User: I want to learn what makes a nanobody better against one target, the small regulatory subunit of an archaeal acetolactate synthase, an enzyme of branched-chain amino acid synthesis. These are the two chains.
Target: MSTSKRKSSDTRVPIALLVYDHPGVMMKVTGLFARRGFNIASISVGHSEREGFSRITIVAEGDEATIEQIIKQLNKLVDVVKVQHLHPDRSTMREFALVKVDVKDNQARQEIMTLVEIYRGKVIDVTTKTMTVEVSGSEQKVDSFIDLLSEFVHIKEIVRSGLVALLRGEESITLD
Starting nanobody: EVQLVESGGGLVQAGGSLRLSCVASGITISNNIMAWYRQPPGNERDWVATISGGKTLYADSVKGRFTVSRDNAKNTLYLQMNSLEPEDTATYYCWDVDNGIWGQGTLVTVSS

Computed backbone of the complex, before any changes:
Amino acid sequence: MSTSKRKSSDTRVPIALLVYDHPGVMMKVTGLFARRGFNIASISVGHSEREGFSRITIVAEGDEATIEQIIKQLNKLVDVVKVQHLHPDRSTMREFALVKVDVKDNQARQEIMTLVEIYRGKVIDVTTKTMTVEVSGSEQKVDSFIDLLSEFVHIKEIVRSGLVALLRGEESITLD
Amino acid sequence: EVQLVESGGGLVQAGGSLRLSCVASGITISNNIMAWYRQPPGNERDWVATISGGKTLYADSVKGRFTVSRDNAKNTLYLQMNSLEPEDTATYYCWDVDNGIWGQGTLVTVSS
């Protein structure tokens, strides 16, 4: 695979959005990225703690000026209530993945079981030829699990949730 | 300040042994998934070993020769390397998988 290296100034920045749960809100948010040529490394969405609102976590890529522009533009969208740059030191960030692998023999099965235990994951499904395993944690933990798993078996399928994130401590991103 | 600092690298003849240390400061590593990686000259980082709780896992190329361990009282991860071969020449890095933190590395050179 040809590598498209990130420029040394480009970073991956998690941005939290609290949005009204109106039809078309995702199109407005992702449309902003498309119109401006901003890169999205991952995006997740789900209902928030308050009815009628959803929480979006976007991992954007760009230099410092680009990230600042993204945040300013997101704040101008009518359905976007709050926008917060989530700094890794002050945030907790997690990802979930399901990974299906081909298993050729009992040795490969045992190595996968050991790796799953080390990563505090779970075996979700087993057939005579495949295993499906889950892992959750930081993006780095999930990445390293997948990387190590590929050392032992062929990975048939990966499904990742994208990053979800909260501020640490008493701070929160809420209406109040 | 959160840091991982490796030490114990150096020049050793084939068949020799070295013990690498990785000292953590600003974080506690006792319950974390910790790993050793190595980067041979001109190549990408390769996985060496991983430890979590009482469980360990090793790359096939080092099984039986290398042992990962840790001393929780000293907040230190170790890699005991025995029966070293020239292909073990690399910069060795420790990695806190849970926190996503790498050390700066320690160079191991194995001469024939």
How does the starting design sit?

Advisor: Everything here, structures and binding outcomes alike, is computed by a model and not measured. Residue numbers simply run along each chain as shown, not by an antibody scheme.

The nanobody lies mostly across target helices. Its Ile33, in CDR1, rests against the target's Ile118, Tyr119, Arg120 and Lys141. In CDR2, Ser52 hydrogen-bonds to the backbone of Ile118, Lys55 forms a salt bridge with Glu117, and Leu57 lies on Leu115 and Phe152. Framework Trp47 covers Leu148 and Phe152, while framework Lys63 pairs with Glu111. In CDR3, Trp95 meets Ser144, Val97 meets Lys141, and Asp98 forms a salt bridge with Arg120.

User: Round one is Lys55Tyr + Asp98Tyr. What is at stake?

Advisor: Two salt bridges: the binder's Lys55 with the target's Glu117, and its Asp98 with Arg120. Lys55 also touches Ile118. The pair is predicted to bind far worse, so the starting design stays the best design so far. The model no longer settles on a confident placement for either tyrosine. Tyrosine is neutral and can't replace either ionic pair, which may be the reason, but the round doesn't separate the two swaps.

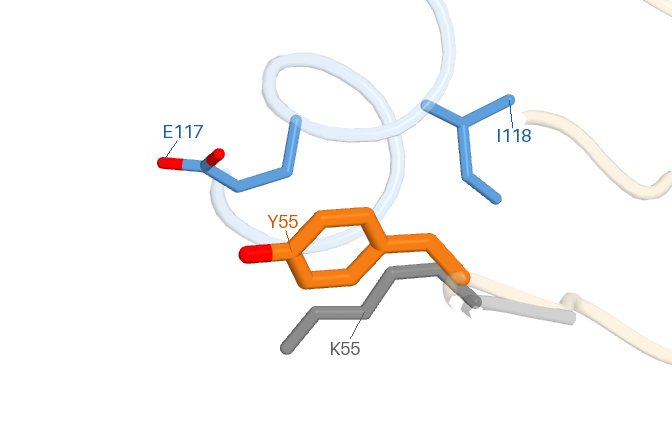
Lys55Tyr beside the target's Glu117 and Ile118, with the old side chain in gray, the new one in orange and the target's residues in blue. The close-ups each come from a single predicted structure, whose polar contacts are dashed; the description keeps to bonds found in a majority of the models.

User: Next, Lys55Ala + Gly100Asn. The first removes that lysine again, this time for something tiny.

Advisor: Yes, and Gly100, in CDR3, has only a faint contact with the target's Gln140. Predicted affinity is higher, and both swaps carry forward. Ala55 still touches Glu117 and Ile118 without the salt bridge, Asn100 now rests properly against Gln140, and Leu57 gains Thr114. Asparagine's polar side chain plausibly suits polar Gln140, though the gain belongs to the pair. At least in this pairing, the Lys55 salt bridge looks dispensable.

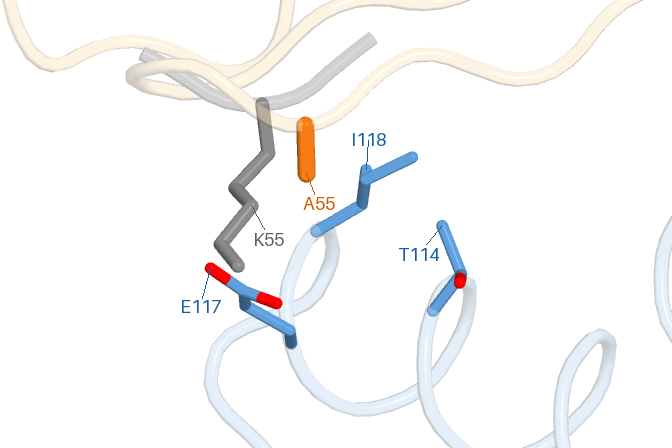
Lys55Ala with the target's Thr114, Glu117 and Ile118.

User: Then Asp98Lys, alone.

Advisor: Asp98 is the CDR3 residue whose negative charge pairs with the target's Arg120. Reversing that charge is computed to be highly unfavorable, and the best design so far keeps its aspartate. No trustworthy pose emerges for Lys98. The likely reason is simple: a lysine here would set positive against positive.

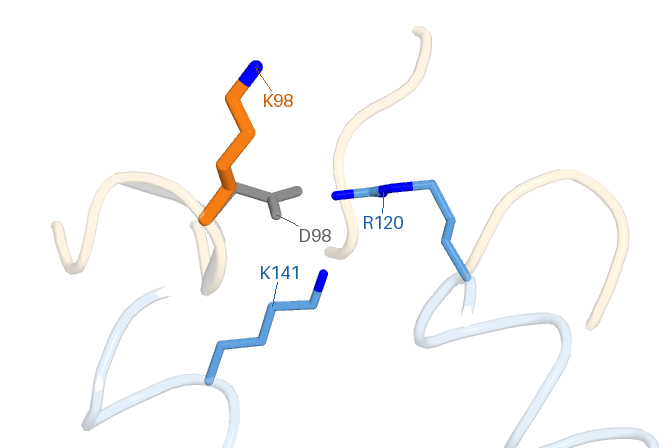
Asp98Lys, laid onto the earlier design's pose, with the target's Arg120 and Lys141.

User: What about its neighbor, in Val97Gly?

Advisor: Val97 lies against the target's Lys141, a modest contact on paper. Yet the modelled interface deteriorates badly, so Val97 stays. With glycine the model loses confidence in how the loop docks. Glycine has no side chain to offer Lys141, and it also makes a loop more flexible; either could contribute.

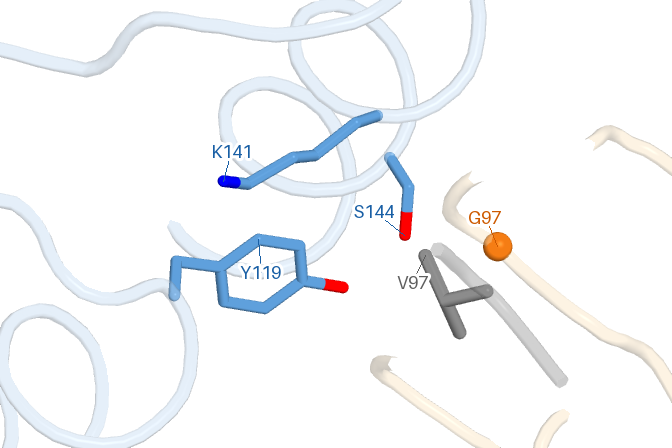
Val97Gly with the target's Tyr119, Lys141 and Ser144.

User: Leu57Asn + Asp98Tyr comes next.

Advisor: Leu57 sits in CDR2 against the target's Thr114, Leu115, Ile118 and Phe152, a largely greasy patch, while Asp98 holds its salt bridge with Arg120. Together the swaps are expected to hurt severely, and neither is kept. Neither new residue has a reliable placement. Asparagine is a poor match for a greasy patch and tyrosine brings no negative charge, but how much each contributes is unknown.

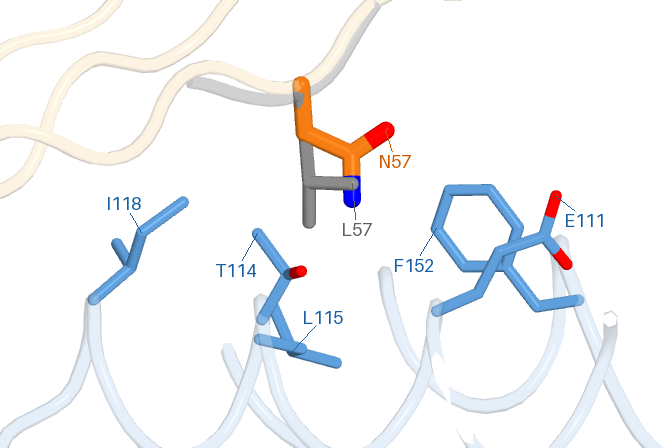
Leu57Asn, laid onto the earlier design's pose, with the target's Glu111, Thr114, Leu115, Ile118 and Phe152.

User: Now Asn31Asp + Ala55Leu. One adds a charge, the other adds bulk.

Advisor: Asn31, in CDR1, just grazes the target's Arg120, and Ala55 touches Glu117 and Ile118. This combination is predicted to bind better, and both swaps join the best design so far. The listed contacts hardly change: Asp31 still only grazes Arg120, and Leu55 meets the same two residues. A negative charge near an arginine is a reasonable explanation, but the round can't say which swap matters.

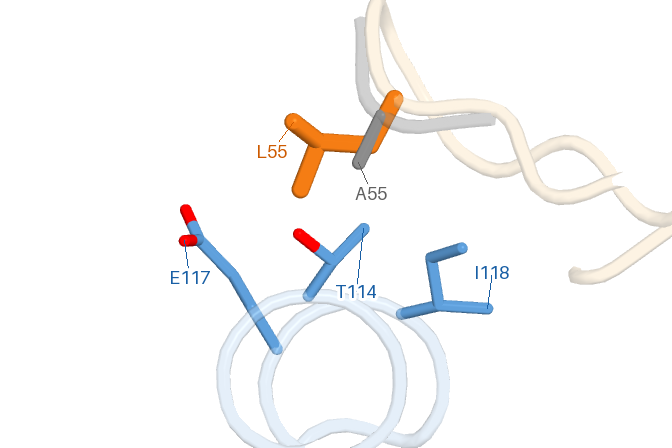
Ala55Leu with the target's Thr114, Glu117 and Ile118.

User: Thr50Ser looks tiny: one methyl group gone.

Advisor: Thr50, in CDR2, makes only marginal contact with the target's Ile118 and Leu148. Even so, the modelled interface improves, and Ser50 is carried forward. Its contacts are the same marginal ones, so they don't explain the gain.

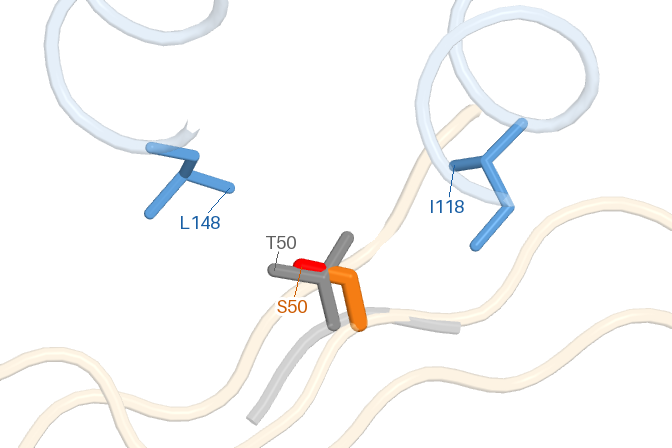
Thr50Ser with the target's Ile118 and Leu148.

User: Ile33Glu is bolder. Could a glutamate reach the positive charges nearby?

Advisor: It's a fair thought, since Ile33 touches the target's Arg120 and Lys141 as well as Ile118 and Tyr119. But predicted affinity is far lower, and Ile33 remains. No confident position is found for Glu33. Probably the cost of putting a charge against Ile118 and Tyr119 outweighs any attraction to the two basic residues.

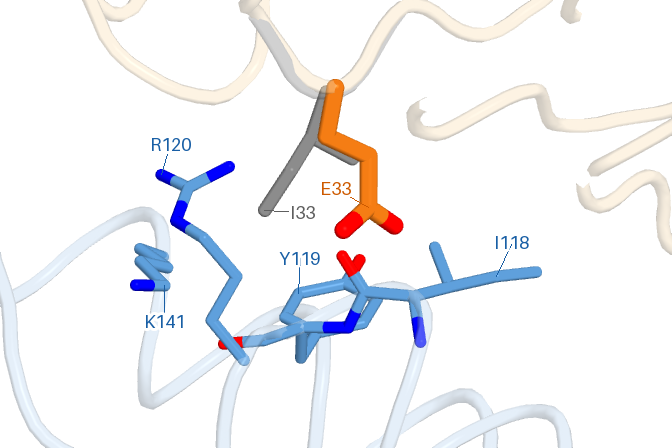
Ile33Glu, laid onto the earlier design's pose, with the target's Ile118, Tyr119, Arg120 and Lys141.

User: Ile33Val + Leu57Pro keeps both positions nonpolar.

Advisor: It does. Ile33 has the contacts just described, and Leu57 now covers the target's Thr114, Leu115 and Phe152. The double swap is nevertheless computed to be strongly unfavorable, and it is dropped. The model can't place either new residue with confidence. Both are smaller than what they replace, and proline also stiffens the backbone, so being nonpolar may not be enough here. Which swap does the damage stays open.

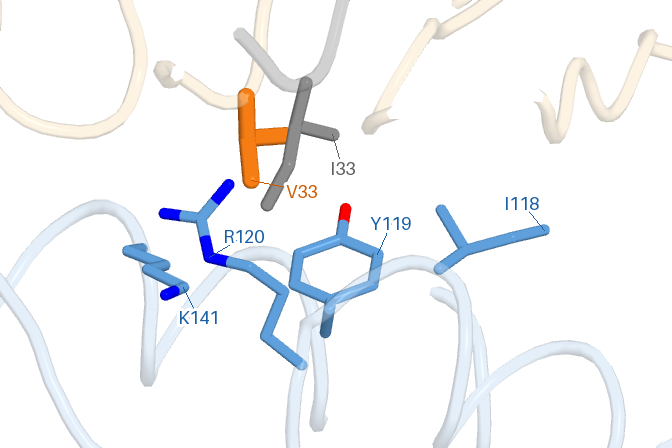
Ile33Val with the target's Ile118, Tyr119, Arg120 and Lys141.

User: Next is Ser52Arg. Isn't that an arginine heading toward the target's own Arg120?

Advisor: It is. Ser52, in CDR2, starts with a side-chain hydrogen bond to the backbone of Ile118 and a contact with that residue. Despite the like charges, the swap is expected to help, and Arg52 enters the best design so far. Its side chain now hydrogen-bonds to the backbone of both Glu117 and Ile118 and touches Ile118 and Arg120. The binder's Asp31 also gains a backbone hydrogen bond to Arg120. Arginine's longer side chain, rich in hydrogen-bonding groups, probably more than repays the repulsion.

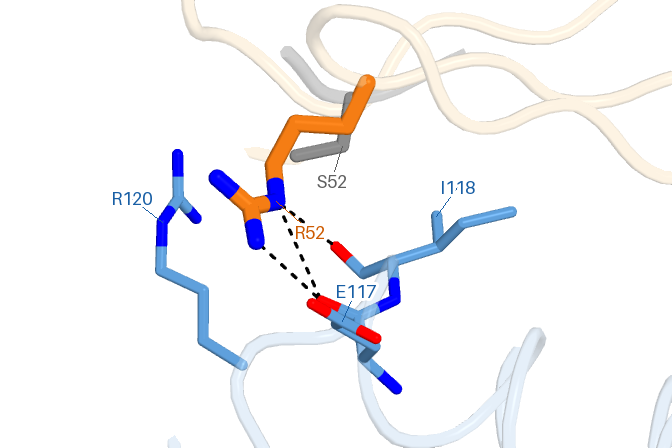
Ser52Arg with the target's Glu117, Ile118 and Arg120.

User: Asn32Ser + Ile51Arg: another arginine, one position earlier.

Advisor: Here the old residues do little: Asn32 skims the target's Arg120 and Ile51 skims Ile118. Predicted affinity is essentially unchanged, so neither swap is adopted. Ser32 and Arg51 touch the target as lightly as before. Binder residues Tyr37 and Trp102 pick up contacts with the target's Thr3, with no net benefit. Side chains that barely reach the target probably have little to gain or lose.

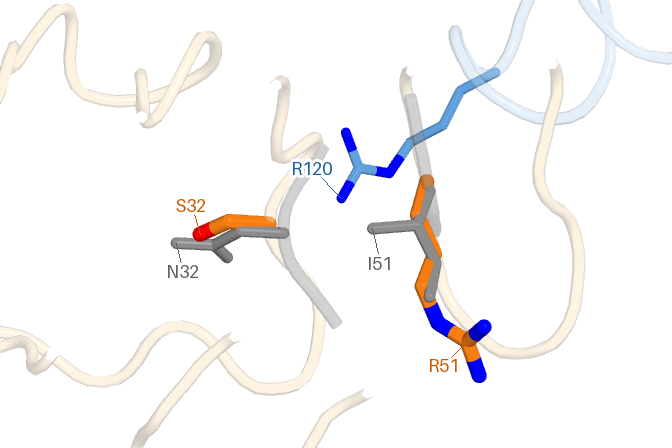
Asn32Ser and Ile51Arg, with the target's Arg120.

User: Back to position 52, with Arg52His.

Advisor: Arg52 is holding the backbone of Glu117 and Ile118. With histidine the design is predicted to bind worse, though not disastrously, and Arg52 stays. His52 keeps the hydrogen bond to Ile118's backbone and touches Ile118 and Arg120, but loses the bond to Glu117. Leu57 also loses its contact with Glu111. Histidine's shorter side chain likely can't do all that arginine does.

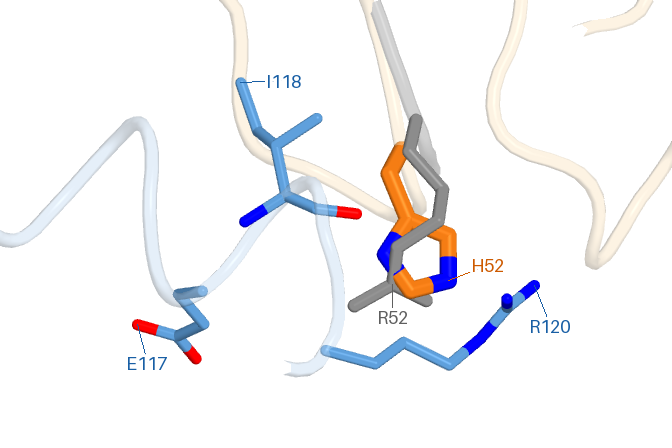
Arg52His with the target's Glu117, Ile118 and Arg120.

User: Ile33Tyr + Leu55Glu: an aromatic in one place, a negative charge in the other.

Advisor: Ile33 now rests on the target's Ile118, Tyr119 and Lys141, and Leu55 on Glu117 and Ile118. The modelled interface collapses, and both swaps are rejected. Neither residue gets a dependable pose. Tyr33 may be too bulky for its site, and Glu55 would face the like charge of Glu117, but the two effects aren't separated.

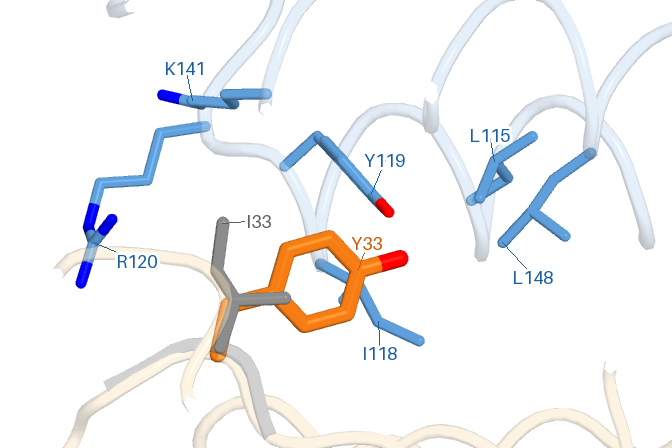
Ile33Tyr, laid onto the earlier design's pose, with the target's Leu115, Ile118, Tyr119, Arg120, Lys141 and Leu148.

User: Leu55Ala by itself, then. That tests the leucine directly.

Advisor: Leu55 touches the target's Glu117 and Ile118. Trimming it makes no real difference to the prediction, so the best design so far keeps leucine. Ala55 meets the same two residues. Elsewhere, Tyr37 and Trp95 reach Thr3, and Trp102 hydrogen-bonds to the backbone of Met1. Leucine's extra bulk seems to matter little in this background, so it may not have driven the earlier gain made alongside Asn31Asp.

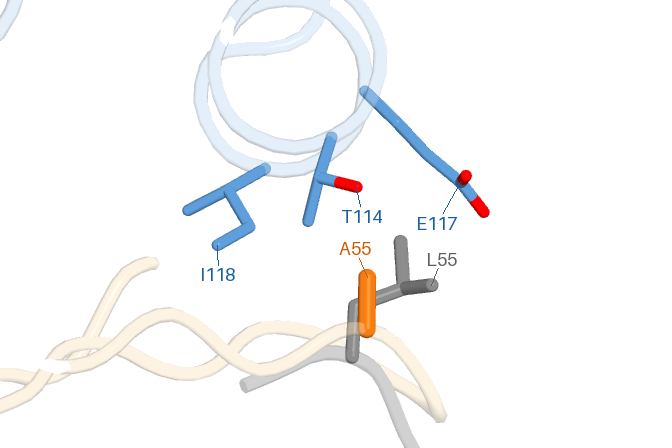
Leu55Ala with the target's Thr114, Glu117 and Ile118.

User: And Asp31Ile + Asn100Thr?

Advisor: By now Asp31 has both a backbone hydrogen bond and a salt bridge to the target's Arg120, while Asn100 lies against Gln140. The pair is computed to be unfavorable, so both old residues stay. Ile31 keeps the backbone hydrogen bond but not the salt bridge; Thr100 still touches Gln140, and Trp95 now does too. Losing the charge at 31 is the likelier cause, though the threonine can't be cleared.

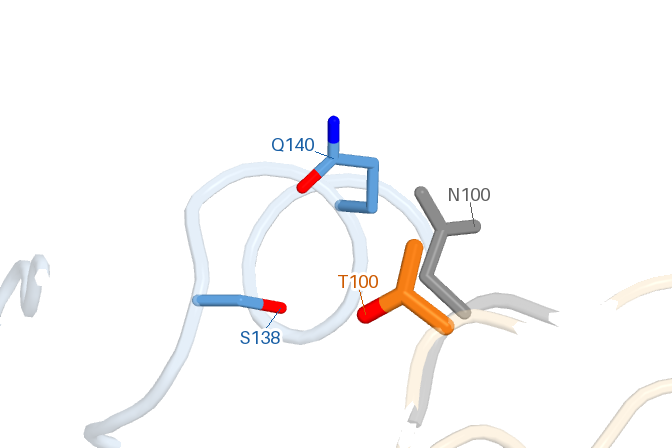
Asn100Thr with the target's Ser138 and Gln140.

User: Where does that leave the design?

Advisor: The overall best is the design after Ser52Arg. It carries Asn31Asp, Thr50Ser, Ser52Arg, Lys55Leu and Gly100Asn, and its predicted affinity is far higher than the start's.
Final nanobody: EVQLVESGGGLVQAGGSLRLSCVASGITISDNIMAWYRQPPGNERDWVASIRGGLTLYADSVKGRFTVSRDNAKNTLYLQMNSLEPEDTATYYCWDVDNNIWGQGTLVTVSS

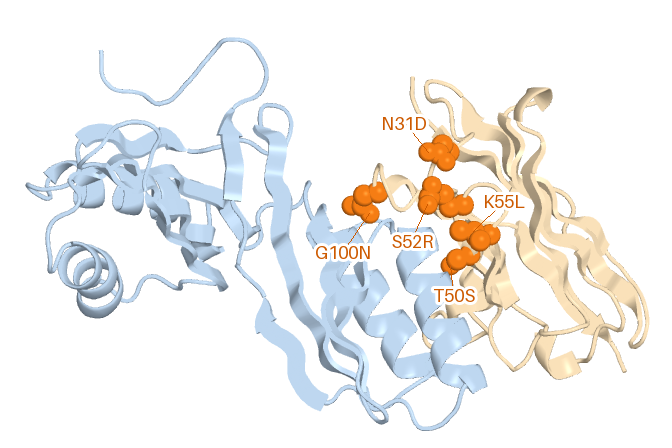
The whole final complex, with the target in pale blue, the binder in pale orange and the side chains that differ from the start as orange spheres.

User: So what does this target want from a binder?

Advisor: The predictions favor a greasy core with charges placed around it. At position 33, isoleucine suits Ile118 and Tyr119: glutamate alone fails, and valine and tyrosine fail in company with other swaps. At 57, leucine fits the patch around Leu115 and Phe152; asparagine and proline both appear in failed pairs, so the case is suggestive. Val97 should keep its side chain.

Arg120 calls for negative charge. Asp98 is the firmest example, since lysine there is predicted to be ruinous, and Asp31 probably helps too. Position 52 favors a long side chain that can hydrogen-bond to the backbone of Glu117 and Ile118, where arginine is predicted to beat both serine and histidine, even close to Arg120.

Position 55 is forgiving of size, with alanine and leucine about equal, while tyrosine and glutamate there appear only in failed pairs. Asparagine at 100 suits Gln140, on evidence that comes only from paired swaps. Serine at 50 is favored for reasons the contacts don't show.

What to avoid, then, is a charge buried against Ile118 and Tyr119, a positive charge in place of Asp98, and glycine at 97. Whether any of these designs really binds is still unknown.